# Side-chain swaps in a nanobody modelled against YafJ

A loop tyrosine, set among prolines, glycines and charged residues, marks the site examined here on the glutamine amidotransferase YafJ from Acidipropionibacterium. A neighbouring helix adds both charged and aliphatic side chains.

Target sequence: MCRLFGFMTDRPRAVAAAAGEDLRTFHDLGRIHRDGWGIAAWQGDEPTVVRDPGPVMQSTRFWPMVDALVTDQAMFHLRLASEGLAVTTENCHPFRAGNVCFAHNGQFDKSPAIVAEASATSSYRPRGTTDSELYFALILGHHERGADWPEAIMAAARTIIDLVPQGRVWALDCLLGTPEALYAFSLAFPEQVPDKPEGYFDLHFLSTEDEGGRSLRISSQGPESPEWTLLTQRTVLRIERSTLTLSTTPWQRPRRARSRLEFASQRSYP

Starting nanobody: QVQLQESGGGLVQAGGSLRLSCAASGNAYRFYDMGWYRQAPGKEREFVAAIEGSRNTDYADSVKGRFTISRDNAKNTVYLQMNSLKPEDTAVYYCASIGRRYWGQGTQVTVSS

Structure prediction before any mutation:
């Protein structure tokens, strides 16, 4: 399984300064999660994306790049490849479509039904072979049809649950970055993965403020610092860029899901 | 609120074996990759082995093939099985979270020849 880290700051900062010691903790997870690493970091609307299939602990590139990048929004991924999956750049996260980037922690079987659904409903064509890239394709497909990002994430997750046999979906935790916001989603089925400790698939976030400004960090690493907040399962967290305004969208199937969309013109409410 | 307690150290002859245990209380075990580090007299603390929650591992080159790290998530315990011990393995052994925020107090391992 993989590791996720992300941050947003109220103004552009060097990546190492924005993430502090939490980035060093995340980097050290690369002792085990050694099958690739990647970063997406936004300058204005456009992300710089770097992916490397090599182990991050042996990289001579990682720290110099992190020290030189200046951004207000970034996401990071450390890969631990499942047996039989190729260790290649194409299978590293984050995945990119235009100015949108995506990283996943979890696993599900690529059933023929889910492959067909992604192909039929998304214009995005995977370049690699991972289940994670297929998840991204499904999200993009729902967004292309008019769903906002929280709705697209949740709809893709439901499609995977419906079309992948029970017991073959472990976790659908993800980060999705756009020019406007960073999104985090936590959904795990820990009863299907008995060898993992409690909370293995949890996501946490931390708001901080120092002399350099305000920041928010997201991590799949369990809290070594006690101030982190557990992201509620089946909930999309949205972090608005620049303002760091937080909002949440719970997983829900109202009796009439279109009724919430129909009522959007009346007033905005969660 | 996290406590790490090592046990199982002692004196052993070269070629012998020891098994170290690290019991964790609180939340550290369930949220962190765990590791073993060691510090010989006059030397810096060095990495020995790491294990993540799903049993994937890493080892320092100097111990590969001789040491085995394992974990029991139900008991919140990490183990280090040390076989074919050498005098240069003599050190204080520390259990730690992989981010190195939480450390045990250490257990002495002495390998005589």
């Amino acid at each position: 399984m993989c590791r996720l880290f992300g941050f947003m700051t109220d103004r552009p900062r060097a990546v190492a300064a924005a993430a502090g010691e939490d980035l060093r903790t995340f980097h050290d997870l690369g002792r085990i999660h050694r099958d690739g690493w990647g970063i997406a970091a936004w300058q204005g609307d456009e992300p710089t994306v770097v992916r490397d299939p090599g182990p991050v602990m042996q990289s001579t590139r990682f720290w110099p790049m992190v020290d030189a990048l200046v951004t207000d929004q970034a996401m990071f991924h450390l890969r631990l490849a499942s047996e039989g999956l190729a260790v290649t750049t194409e299978n590293c996260h984050p995945f990119r479509a235009g100015n949108v980037c995506f990283a996943h922690n979890g696993q599900f079987d690529k059933s023929p039904a889910i492959v067909a659904e992604a192909s039929a409903t998304s214009s995005y064509r995977p370049r690699g072979t991972t289940d994670s890239e297929l998840y991204f394709a499904l999200i993009l497909g729902h967004h292309e049809r008019g769903a906002d990002w929280p709705e697209a994430i949740m709809a893709a997750a439901r499609t995977i649950i419906d079309l992948v046999p029970q017991g073959r979906v472990w976790a659908l935790d993800c980060l999705l970055g756009t020019p406007e916001a960073l999104y985090a989603f936590s959904l795990a089925f820990p009863e299907q993965v008995p060898d993992k400790p409690e909370g293995y698939f949890d996501l946490h976030f931390l708001s901080t403020e120092d002399e350099g400004g305000r920041s928010l960090r997201i991590s799949s690493q369990g809290p070594e610092s006690p101030e982190w907040t557990l992201l509620t399962q089946r909930t999309v967290l949205r972090i608005e860029r620049s303002t760091l305004t937080l909002s949440t969208t719970p997983w829900q199937r109202p009796r009439r899901a279109r009724s919430r969309l129909e009522f959007a013109s009346q007033r905005s409410y969660p | 609120q996290v406590q790490l307690q090592e046990s199982g150290g002692g004196l052993v002859q070269a070629g012998g074996s020891l098994r170290l245990s690290c019991a964790a209380s609180g939340n550290a075990y369930r949220f962190y990759d765990m590791g073993w580090y060691r510090q010989a007299p006059g030397k810096e603390r060095e990495f020995v082995a790491a294990i993540e929650g799903s049993r994937n591992t890493d080892y320092a080159d100097s111990v590969k093939g001789r040491f085995t790290i394992s974990r029991d998530n139900a008991k919140n315990t990490v183990y280090l099985q040390m076989n074919s011990l050498k005098p240069e393995d003599t050190a204080v052994y520390y259990c730690a979270s992989i981010g190195r925020r939480y450390w045990g107090q250490g257990t002495q391992v002495t390998v005589s020849s």

Structures and binding changes alike came from prediction, and none was measured. Numbering is sequential along each chain, not by an antibody scheme. Each mutant was made from and compared with the template, the best design up to that point.

## 1. D58G

Binder D58, in CDR2, lay against target R31. Replacing it with glycine improved the modelled interface, and this mutant became the template. G58 only grazed target R31 and I32, while binder T57 lost its backbone hydrogen bond to target R34. Removing the side chain may have eased the fit against the helix.

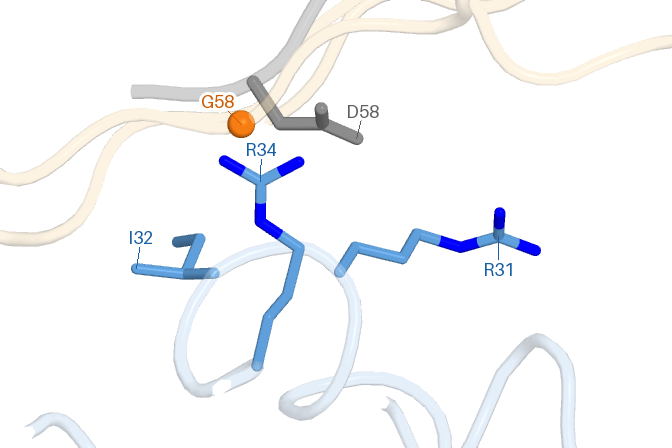
D58G beside target R31, I32 and R34, with the old side chain gray, the new one orange and target residues blue. Each close-up shows one of several predicted models, with close polar atoms joined by dashes; the text goes by what most predictions agree on, which may be fewer bonds.

## 2. T57L

The adjacent T57 made only glancing contact with target I32 and R34. The leucine mutant ranked far worse and was dropped. Its backbone hydrogen-bonded to target R34, but binder S97 and R101 lost contacts with target E224. A larger residue may have disturbed the nanobody's seating.

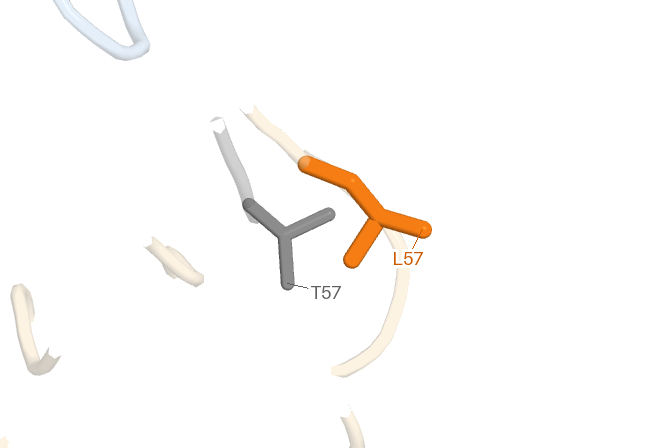
T57L, with no target residue near enough to be drawn.

## 3. S54G

S54, also in CDR2, rested on target K196 and Y200. Glycine left predicted binding essentially unchanged, so the template stayed. A backbone hydrogen bond to target K196 appeared, perhaps offsetting the lost packing.

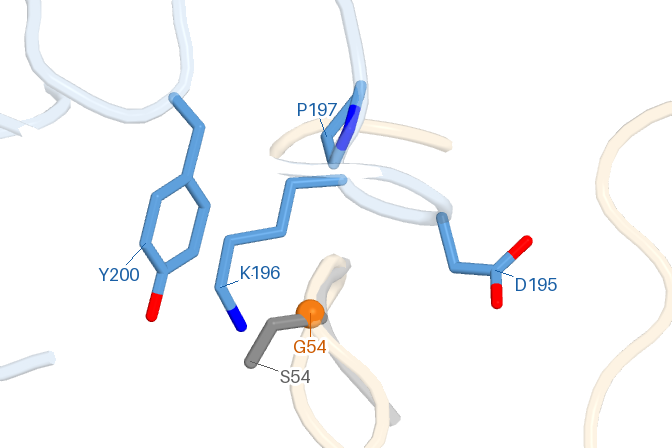
S54G near target D195, K196, P197 and Y200.

## 4. Y32K/T57Y

Y32 in CDR1 brushed target G222, and T57 lay at the edge of target I32 and R34. Together the swaps had a negative predicted effect and were discarded. K32 hydrogen-bonded to the backbone of target Y200, D202 and S220, and the Y57 backbone to target R34. However, binder R100 lost its salt bridge with target D28. Neither swap could be blamed individually.

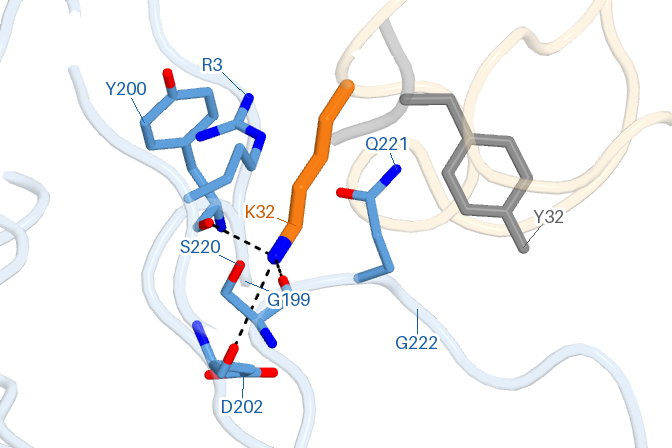
Y32K amid target R3, Y200, D202, S220 and G222, with the old binder laid onto the new pose.

## 5. G58D/R100Y

This mutant restored aspartate at G58, which skimmed target R31 and I32, and replaced CDR3 R100, the salt-bridge partner of target D28. The modelled interface deteriorated sharply, and the template was kept. D58 made only faint contacts, while Y100 lay on target Q221, G222 and P223. Both the returning aspartate and the missing salt bridge could have contributed.

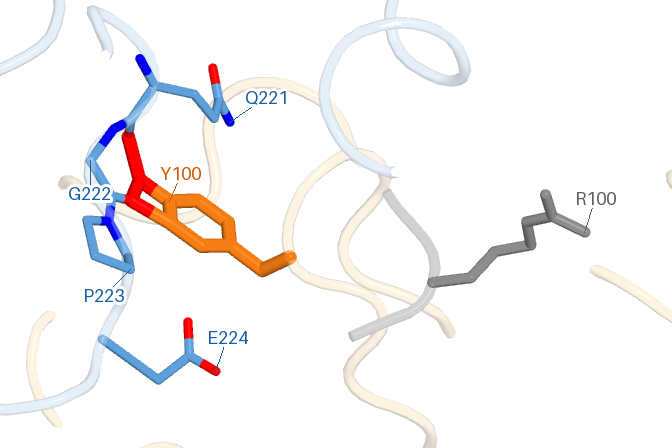
R100Y by target Q221, G222, P223 and E224, with the old binder laid onto the new pose.

## 6. I98L/R100D

In CDR3, I98 sat against target L29 while R100 paired with target D28. The double mutant was predicted to bind worse and was set aside. L98 reached both L29 and I32 on the target, but D100 put a negative charge near target D28. Repulsion was a plausible cause, although the swaps were not separated.

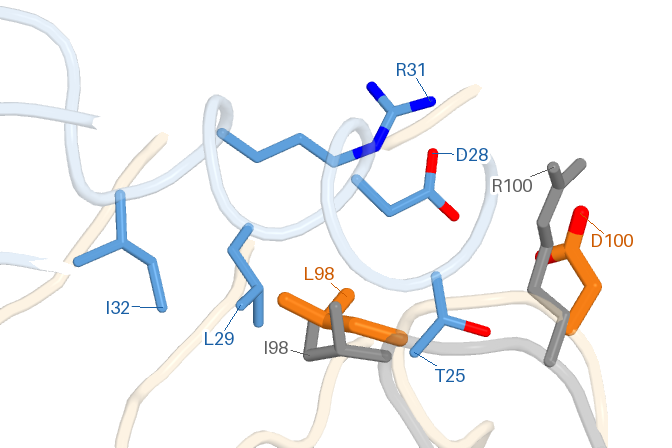
I98L/R100D facing target T25, D28, L29, R31 and I32.

## 7. E52D

E52 in CDR2 formed a salt bridge with target R3, hydrogen-bonded to target H33 and Y200, and lay against target I32 and Y200. The aspartate mutant ranked better and became the template. D52 retained only the contacts with Y200, and binder R30 gained a salt bridge with target E198. The shorter acid may have fitted more comfortably beside the tyrosine.

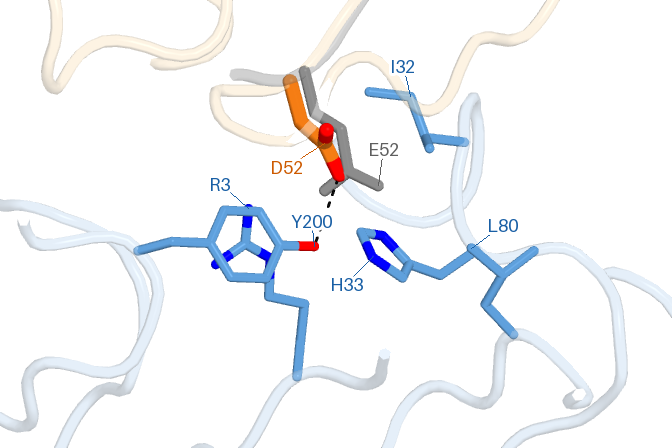
E52D among target R3, I32, H33, L80 and Y200.

## 8. R100V

R100 still paired with target D28, though it also lay near the like-charged target R24. With valine, the predicted effect was negative, and the arginine was retained. V100 found no stable partner, and binder S97, G99 and R101 lost hydrogen bonds to target E224. The salt bridge probably helped hold CDR3 in place.

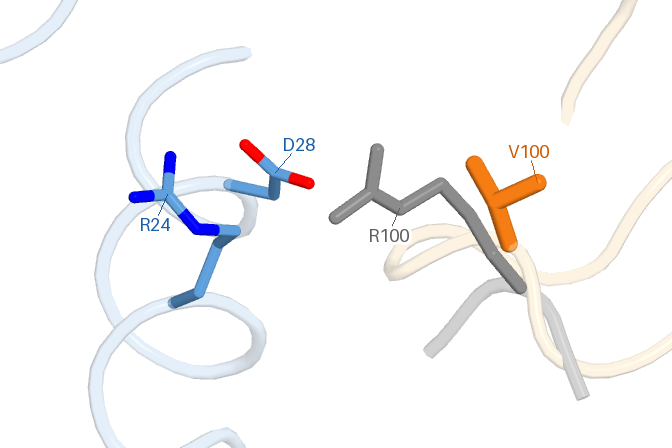
R100V near target R24 and D28.

## 9. R55E

R55 in CDR2 formed a salt bridge with target D195. Reversing its charge gave a mutant that ranked worse and was not pursued. E55 had no lasting target contact, and binder R30 and F31 let go of target E198. This acidic loop probably favored a positive partner.

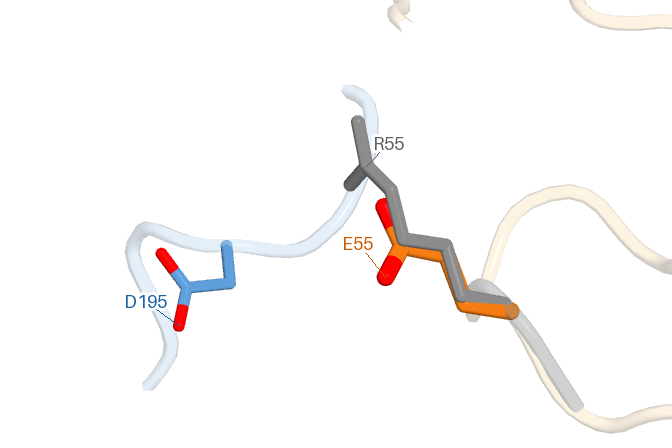
R55E near target D195.

## 10. G99E

G99 in CDR3 hydrogen-bonded through its backbone to target E224. The modelled interface deteriorated with glutamate, leaving the template unchanged. E99 kept that bond and added packing on target T25 and E224, but bringing the two carboxylates together likely cost more than it gained.

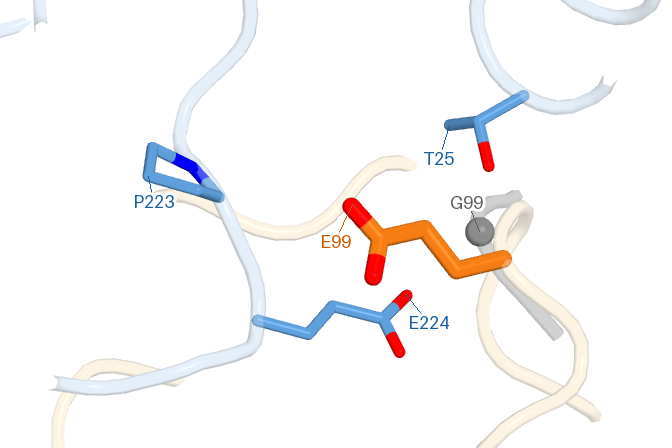
G99E beside target T25, P223 and E224.

## 11. G58N

Asparagine replaced G58, which had scarcely reached target R31 and I32. This mutant was predicted to bind worse and was dropped. N58 hydrogen-bonded to the backbone of target R31 and leaned on target R34, but the pose shifted. Binder D52 lost its packing on target Y200, and binder I98 came off target L29. Since aspartate also trailed glycine here, size seemed a likelier problem than charge.

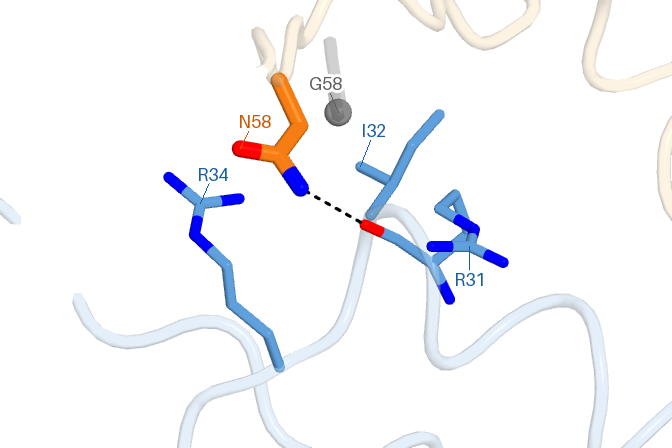
G58N beside target R31, I32 and R34.

## 12. D33A/S54G

D33 in CDR1 formed a salt bridge with target R3 and touched target L29, while S54 lay on target P197 and Y200. The pair improved the modelled interface, and both swaps entered the template. A33 only brushed target L29, the G54 backbone bonded to target K196, and binder D52 gained a hydrogen bond to target H33.

Removing an acid beside a leucine may have lowered the cost of burying charge. The earlier neutral result for S54G pointed toward D33A as the cause, but it came from a different template.

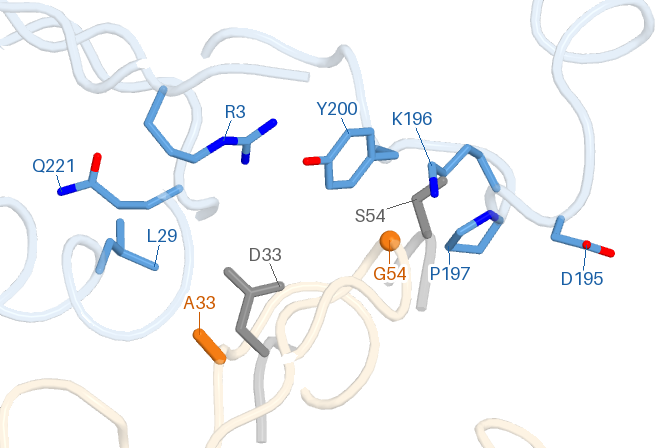
D33A/S54G with target R3, L29, K196, P197 and Y200.

## 13. A50Y

A50 in CDR2 nestled against target I32. The tyrosine mutant ranked far worse, so alanine stayed. Y50 contacted both R31 and I32 on the target, and the contacts alone did not explain the drop. The ring may have been too bulky for this spot.

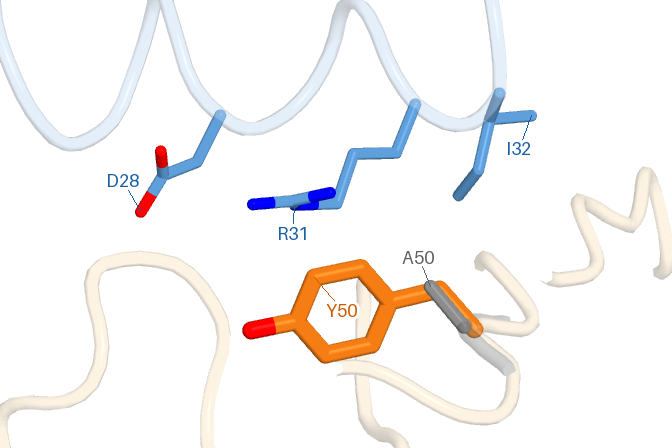
A50Y against target D28, R31 and I32.

## 14. F31N

F31 in CDR1 lay across target G199 and P223. Asparagine ranked about the same and was not adopted. N31 merely skirted target G199, Y200, Q221 and G222, suggesting that the aromatic packing had contributed little.

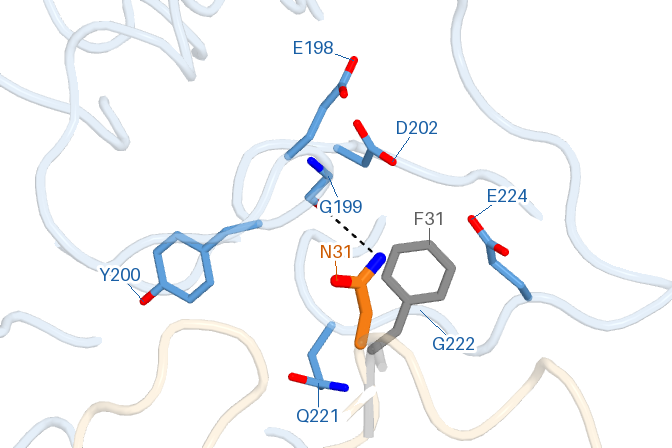
F31N near target G199, Y200, Q221 and G222.

## The resulting design

The best design was mutant 12, carrying D33A/E52D/S54G/D58G. It ranked far better than the starting nanobody, and its interface was predicted with confidence.

Final nanobody: QVQLQESGGGLVQAGGSLRLSCAASGNAYRFYAMGWYRQAPGKEREFVAAIDGGRNTGYADSVKGRFTISRDNAKNTVYLQMNSLKPEDTAVYYCASIGRRYWGQGTQVTVSS

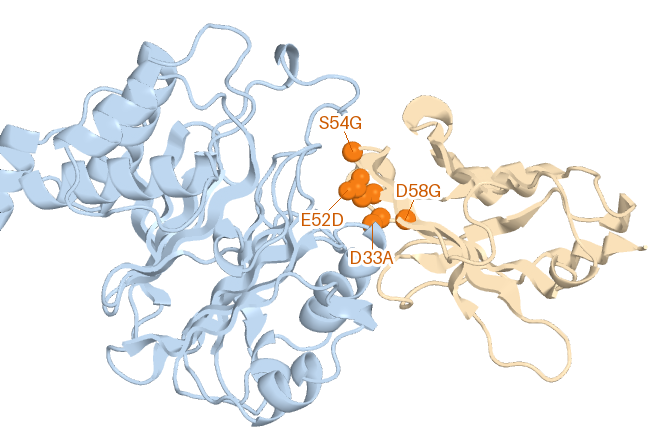
The final complex, with the target pale blue, the binder pale orange and side chains differing from the start as orange spheres.

## What the predictions favored

At the target helix, the predictions favored arginine at binder position 100 to pair with target D28. Aliphatic binder residues I98 and A50 covered target L29 and I32, respectively, while framework Y37 and F47 met target R31, although those two were never varied.

At the target loop, they favored a short acid, binder D52, hydrogen-bonded to target Y200 and H33, with binder N56 also bonding to Y200. Binder position 55 preferred arginine to glutamate, and positions 31 and 54 were tolerant of the swaps tried.

Small residues suited the rest: glycine at binder position 58 and probably alanine at 33. The changes to avoid were added bulk at binder positions 50, 57 and 58, and acids facing target D28, D195 or E224.